Biochemist: The target is a fimbrial assembly protein from Pseudomonas, possibly just one domain of it.

Target sequence: MIKHCAAVALTVMTVLTGSLTWAAREEHTFEVSVAIPTLAFYVIPAESDWIHRPQRLNWNLSNSTLSSVRKNFDVRHDTSAIEARLEAAPFLSNGTPGDDIALRVSFNGVELSPDIAPRQVLSAQDAAVGKRVMLQIEPVKPDGGYRPGDYSGNVLLLFSARAPGE

Starting minibinder: MSEEEKRELLEKSLKALEKFLRENGVEKAELKEILFYESEKKGEVILVIIVEDEDGNDFAAAHLANIYRNREDEEEEQ

Predicted complex (target, then binder):
Amino acid sequence: MIKHCAAVALTVMTVLTGSLTWAAREEHTFEVSVAIPTLAFYVIPAESDWIHRPQRLNWNLSNSTLSSVRKNFDVRHDTSAIEARLEAAPFLSNGTPGDDIALRVSFNGVELSPDIAPRQVLSAQDAAVGKRVMLQIEPVKPDGGYRPGDYSGNVLLLFSARAPGE
Amino acid sequence: MSEEEKRELLEKSLKALEKFLRENGVEKAELKEILFYESEKKGEVILVIIVEDEDGNDFAAAHLANIYRNREDEEEEQ
Repeated sequence: MIKHCAAVALTVMTVLTGSLTWAAREEHTFEVSVAIPTLAFYVIPAESDWIHRPQRLNWNLSNSTLSSVRKNFDVRHDTSAIEARLEAAPFLSNGTPGDDIALRVSFNGVELSPDIAPRQVLSAQDAAVGKRVMLQIEPVKPDGGYRPGDYSGNVLLLFSARAPGE
Repeated sequence: MSEEEKRELLEKSLKALEKFLRENGVEKAELKEILFYESEKKGEVILVIIVEDEDGNDFAAAHLANIYRNREDEEEEQ
């Protein structure tokens, strides 16, 4: 029934990945023309100056000390609660594997994990109205303290909003 | 962030999202939005990808890259 549709869908995702070479050629236009969200579902950074004018000055409002990163997101879905998880356990690295700093991530006050079962971060009622929520990233101090170096890392969040059954 | 780094970030994000879709029993989804935000001063990047499957389920990836420790901001807070 949907098996040949599944093969087509996977090809579309792969083709879109290849088409990103095409879209990357337009990267300046893409960065400048960040769309105002008109979708039934979105999860986007909330700094309005940054969204309309992606300039350095607009980005500085969300930064904090090394010990904590806070970024606001506007979140909305017409009908469904929003769930979230992490793709993997996040960490900061200085280039030396033994020096990694684990990160604790919370979204709308809900601590996230890489467990395959995501957690609800926004009720259906709040999602239908739309809500500005905070992403908080906190370093977990290692037992021996932080080792010297320039640290950086990535955090990848995965969101789902499932349509109600029938 | 260089053009190649942006492409690699997007590829990683799409692969992670594809895996997430499969874990959720989704074999086909339509790409709705790709949004890219970059901080020139700190080098931080936020990439957001939004997709929807045939049944109307919505999924997103928000990939924060180069979460940058900026000593200048810590010293120059006002």

Where is the site?

Structural biologist: Mostly on the target's strands. The binder's third strand pairs with the backbone from target G153 to A161, while its helix lies over target R85 and L158. All structures and binding changes here come from computation, not experiment.

Biochemist: What happens with binder mutations F20N, Y37W and E38W?

Structural biologist: Together they are predicted to be neutral, so the starting design remains the current lead. In the helix, N20 gives up phenylalanine's packing on target F159 and S160, but keeps L158 and hydrogen-bonds to R85. On the first strand, W37 adds target I44 to its neighbours P45 and W50, while W38 finds no steady partner. Gains and losses may cancel.

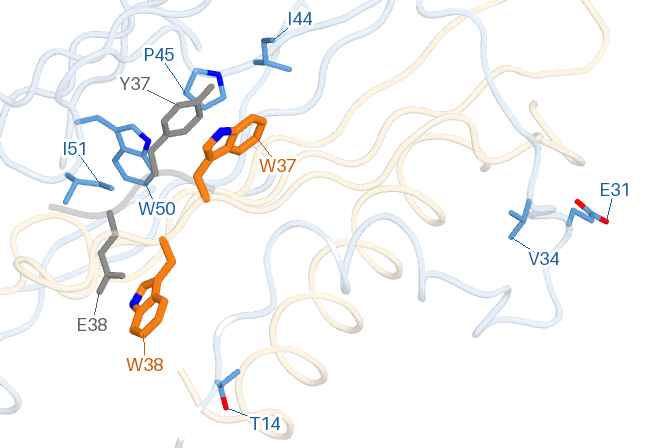
Y37W and E38W near target I44, P45 and W50, with old side chains gray, new ones orange and target residues blue. Dashes in these pictures mark polar contacts in a single prediction; the text follows the consensus of the predictions, so the two can differ.

Biochemist: And D58H, on the third strand?

Structural biologist: That mutant outperforms in silico and becomes the current lead. Like aspartate, histidine touches target F41, hydrogen-bonds to H77 and pairs with the backbone of A161. The pose shifts, but these unchanged partners don't explain the gain. Perhaps a ring suits aromatic neighbours better than a carboxylate does.

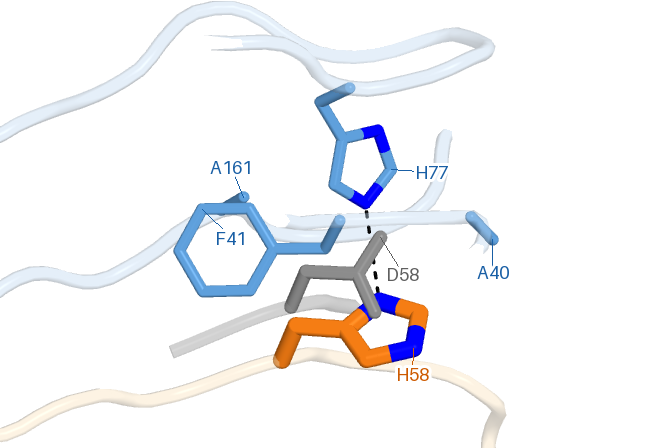
D58H beside target F41, H77 and A161.

Biochemist: What about A62V, further along that strand?

Structural biologist: No real change in binding is predicted, and it is not kept. Valine preserves alanine's backbone bond to target L157 and also reaches V43, F73 and F159. That looks like a good hydrophobic match, yet the extra contact brings no clear benefit here.

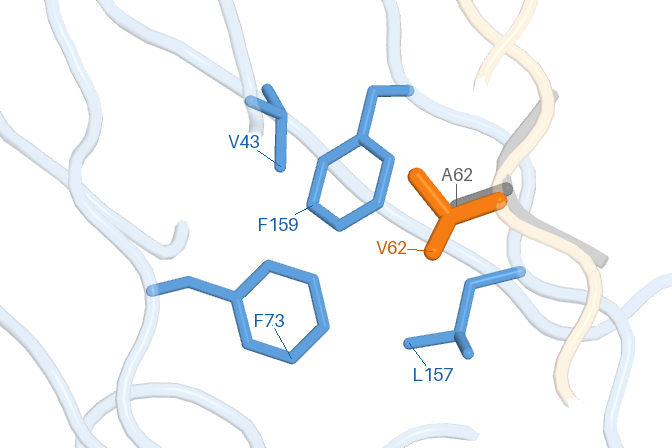
A62V among target V43, F73, L157 and F159.

Biochemist: How does E72L fare, in the loop after that strand?

Structural biologist: It is expected to reduce affinity, so it is dropped. Glutamate had no stable partner, whereas leucine rests against target Y146 and Y151. However, the binder moves and its N66 loses a backbone bond to target G153, which may outweigh the new packing.

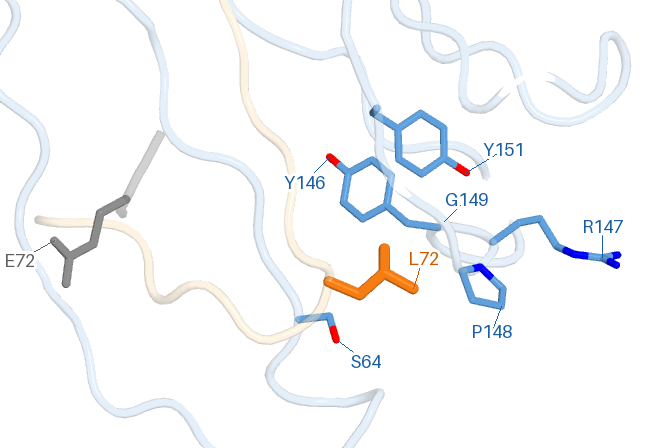
E72L near target Y146 and Y151, with the old binder laid onto the new pose.

Biochemist: Suppose L64Y comes with I67L?

Structural biologist: The pair is predicted to be deleterious, and the current lead stands. Y64, on the third strand, keeps target L135 and adds V69, K71 and I137; L67, in the following loop, also gains I137. Meanwhile binder E44 loses its salt bridge to target K71. Crowding is plausible, though neither mutation can be blamed individually.

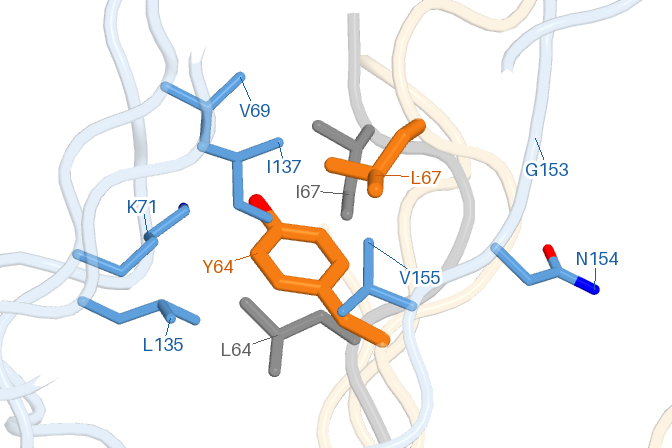
L64Y and I67L near target V69, K71, L135 and I137.

Biochemist: What do E18R and K42R do?

Structural biologist: They leave predicted binding about the same and are set aside. Neither original residue held the target steadily. R18, in the helix, only grazes target M13, and R42, in a loop, remains unengaged, so the interface probably gains little.

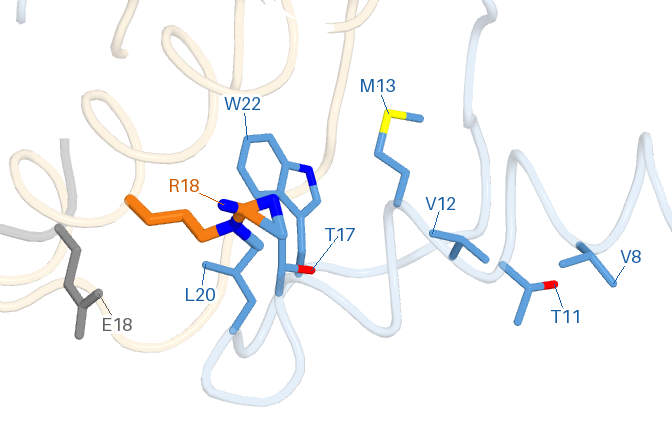
E18R near target M13 and T17.

Biochemist: And L10A with F20I, both in the helix?

Structural biologist: This mutant underperforms in silico and is discarded. Position 10 makes no lasting target contact either way. Isoleucine at 20 retains only target L158, losing R85, F159 and S160. The earlier asparagine at least held R85, which might explain the difference, but both mutants carried other mutations.

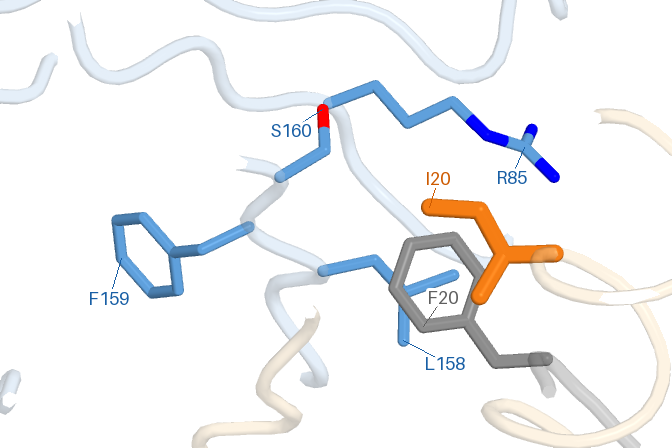
F20I beside target R85, L158, F159 and S160.

Biochemist: How about F59Y, I67V and D73S?

Structural biologist: Their combined effect is predicted to be neutral, and none is retained. On the third strand, Y59 extends from target S160 to R162. The shorter V67 keeps its backbone bond to target G153 but lets go of V69, N154 and V155, possibly offsetting that gain. S73 brushes target R56, where aspartate had no steady contact.

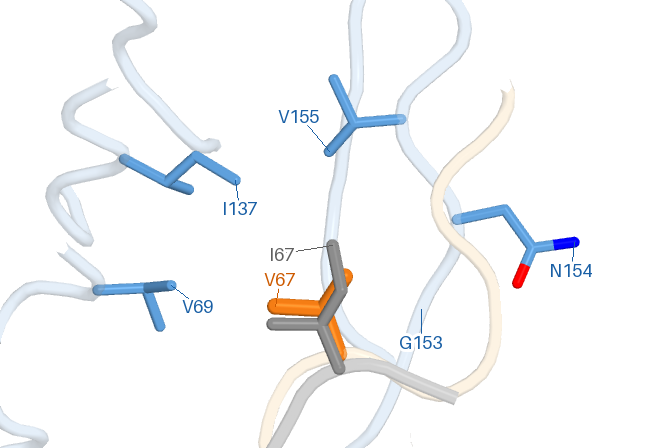
I67V near target V69, G153, N154 and V155.

Biochemist: What is the outcome for H58F with R69F?

Structural biologist: They are predicted to diminish binding, so H58 and R69 stay. F58 still touches target F41 but cannot hydrogen-bond to H77, as both aspartate and histidine did. In the loop, F69 leaves target S152 for a hydrophobic patch including L66, L92 and I137, while binder N66 and Y68 lose hydrogen bonds to the target. Either disturbance could be responsible.

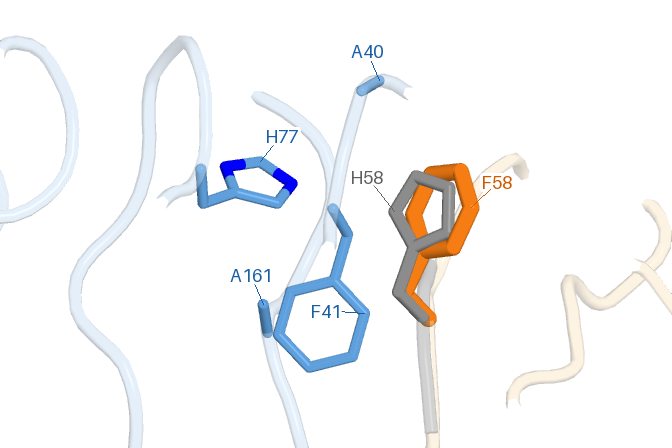
H58F beside target A40, F41 and H77.

Biochemist: And L31Q, E54V and L64K together?

Structural biologist: A large drop in affinity is expected, and the current lead is unchanged. K64 trades target L135 for I137 and puts a positive charge near target K71, a likely source of repulsion in a largely hydrophobic spot. Q31, on the first strand, also loses leucine's contact with target L16. Loop position 54 stays unengaged.

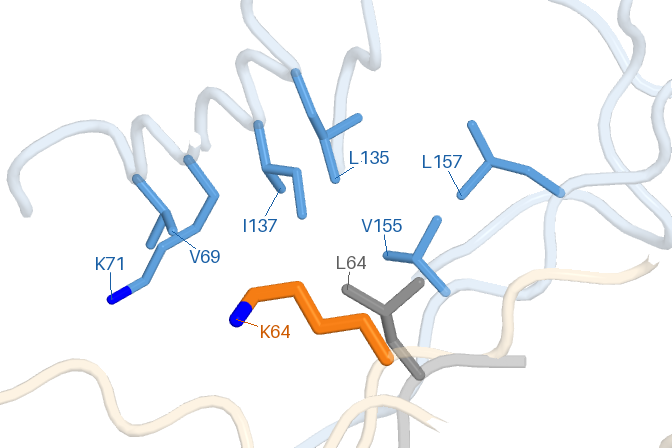
L64K among target K71, L135 and I137.

Biochemist: What if Y68F removes that loop residue's hydroxyl?

Structural biologist: It performs about equally in silico and is not adopted. The hydrogen bond to the backbone of target S67 disappears, but the ring keeps V69 and L92 and gains L57 and I137. Binder N66 also loses its bond to target G153. Added packing may compensate.

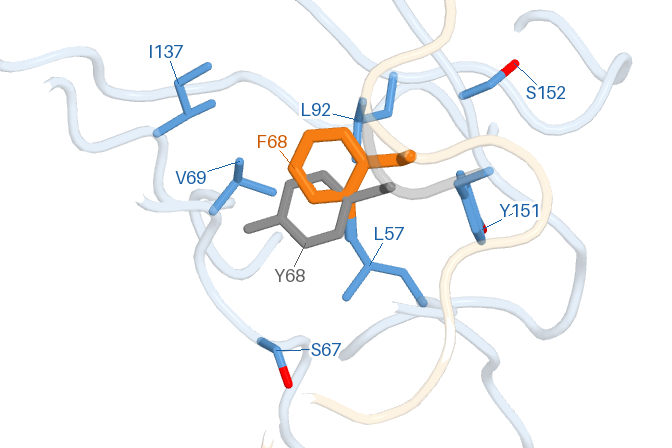
Y68F near target L57, S67, V69, L92 and I137.

Biochemist: What comes of R7P and E40L?

Structural biologist: Binding is predicted to diminish sharply, and both are dropped. Neither position holds the target before or after, so contacts offer no explanation. Proline lacks the amide hydrogen that a helix uses, so P7 may disrupt the binder's helix, although L40 in the loop could contribute.

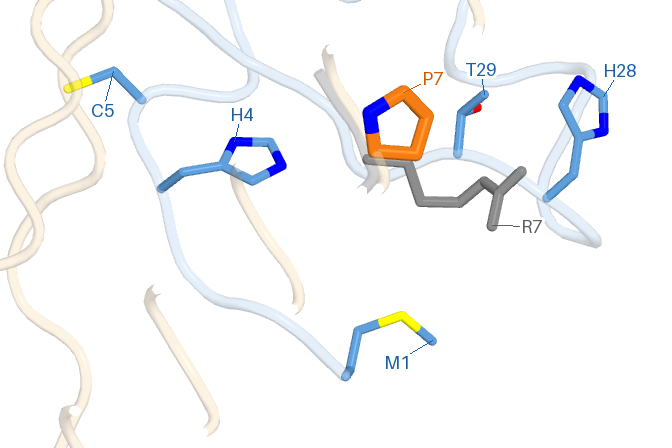
R7P with target M1, H4, C5, H28 and T29.

Biochemist: And N57Y with A65I, at opposite ends of the third strand?

Structural biologist: The prediction is neutral, leaving the current lead in place. Y57 still lies against target R162 but forfeits asparagine's hydrogen bond to the A163 backbone. I65 packs against target N154, which alanine scarcely reached. It may be an even trade.

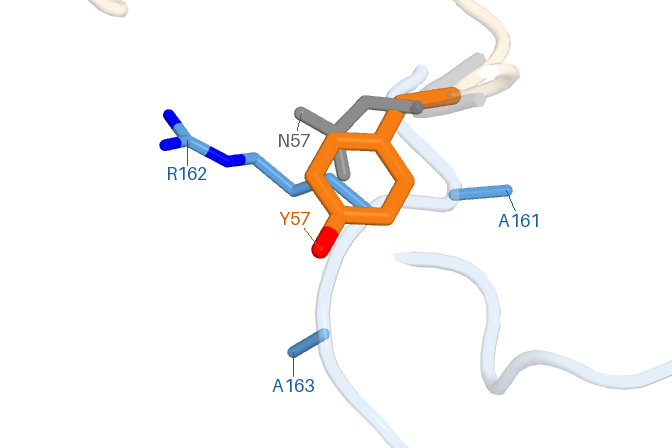
N57Y beside target A161, R162 and A163.

Biochemist: How do the loop mutations K42Y and N66G perform?

Structural biologist: They are expected to enhance affinity, and both join H58 in the current lead. Binder Y42 settles against target P54, whereas lysine here had no steady partner; aromatic rings often stack well on proline. G66 keeps asparagine's backbone bonds to target G153 and N154, and might let the loop turn more easily. Their contributions can't be separated.

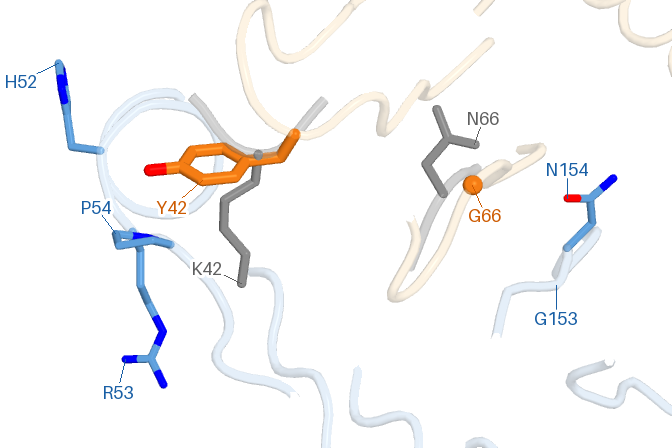
K42Y and N66G near target P54, G153 and N154.

Biochemist: What about F59W, A62V and Y68R?

Structural biologist: This combination is predicted to boost binding and becomes the current lead. W59 adds target R162 to S160, and V62 again reaches V43, F73 and F159. R68 leaves tyrosine's site by target V69 and L92, touching S152 and forming backbone bonds with Q55 and L57, despite the like charge of R56 nearby. Binder G66 loses its bond to target G153. Since A62V alone was neutral earlier, the rearranged loop may matter, but no mutation earns sole credit.

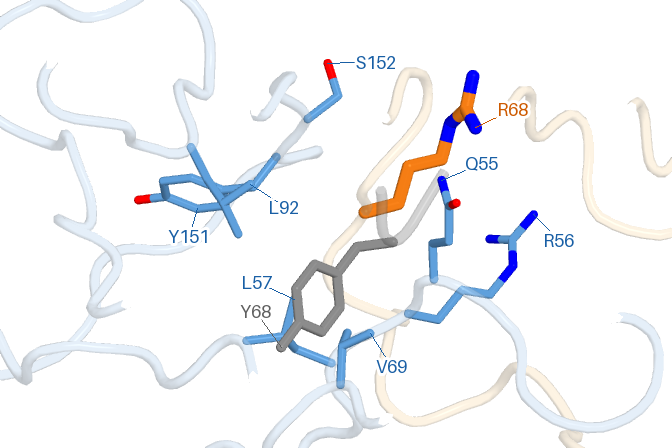
Y68R near target Q55, R56, L57 and S152.

Biochemist: Which design is best overall?

Structural biologist: That last mutant, carrying K42Y, D58H, F59W, A62V, N66G and Y68R. It far outperforms the start in silico, and its interface is predicted with confidence.

Final sequence: MSEEEKRELLEKSLKALEKFLRENGVEKAELKEILFYESEKYGEVILVIIVEDEDGNHWAAVHLAGIRRNREDEEEEQ

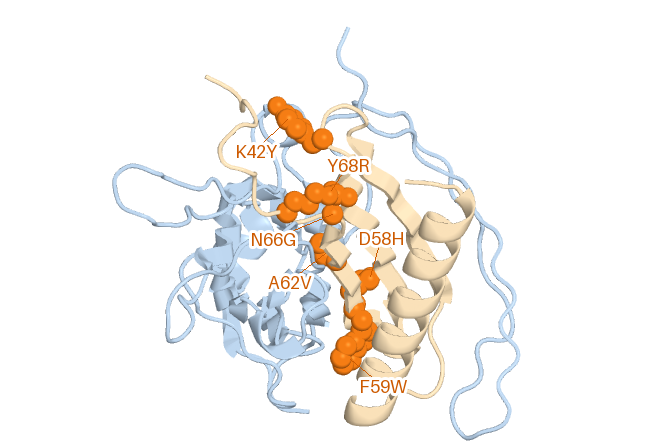
The final complex, with the target pale blue, the binder pale orange and side chains that differ from the start as orange spheres.

Biochemist: So what does this target want from a binder?

Structural biologist: The predictions favor a strand, binder positions 58 to 64, paired with the target backbone from V155 to A161. At 58 they favor histidine, which touches target F41 and hydrogen-bonds to H77; it is the only mutation that helps in isolation. Leucine suits 64 beside target L135, and phenylalanine suits 20, covering target R85 and L158 to S160.

With less certainty, they favor aromatics at binder 42 and 59, against target P54 and R162, valine at 62 against target V43 and F73, and a loop with G66 and R68 that makes backbone bonds to target Q55 and L57.

They suggest avoiding positive charge or extra bulk at 64, loss of hydrogen bonding at 58, proline in the helix, and hydrophobic loop substitutions at 69 or 72, where new packing comes with lost backbone bonds.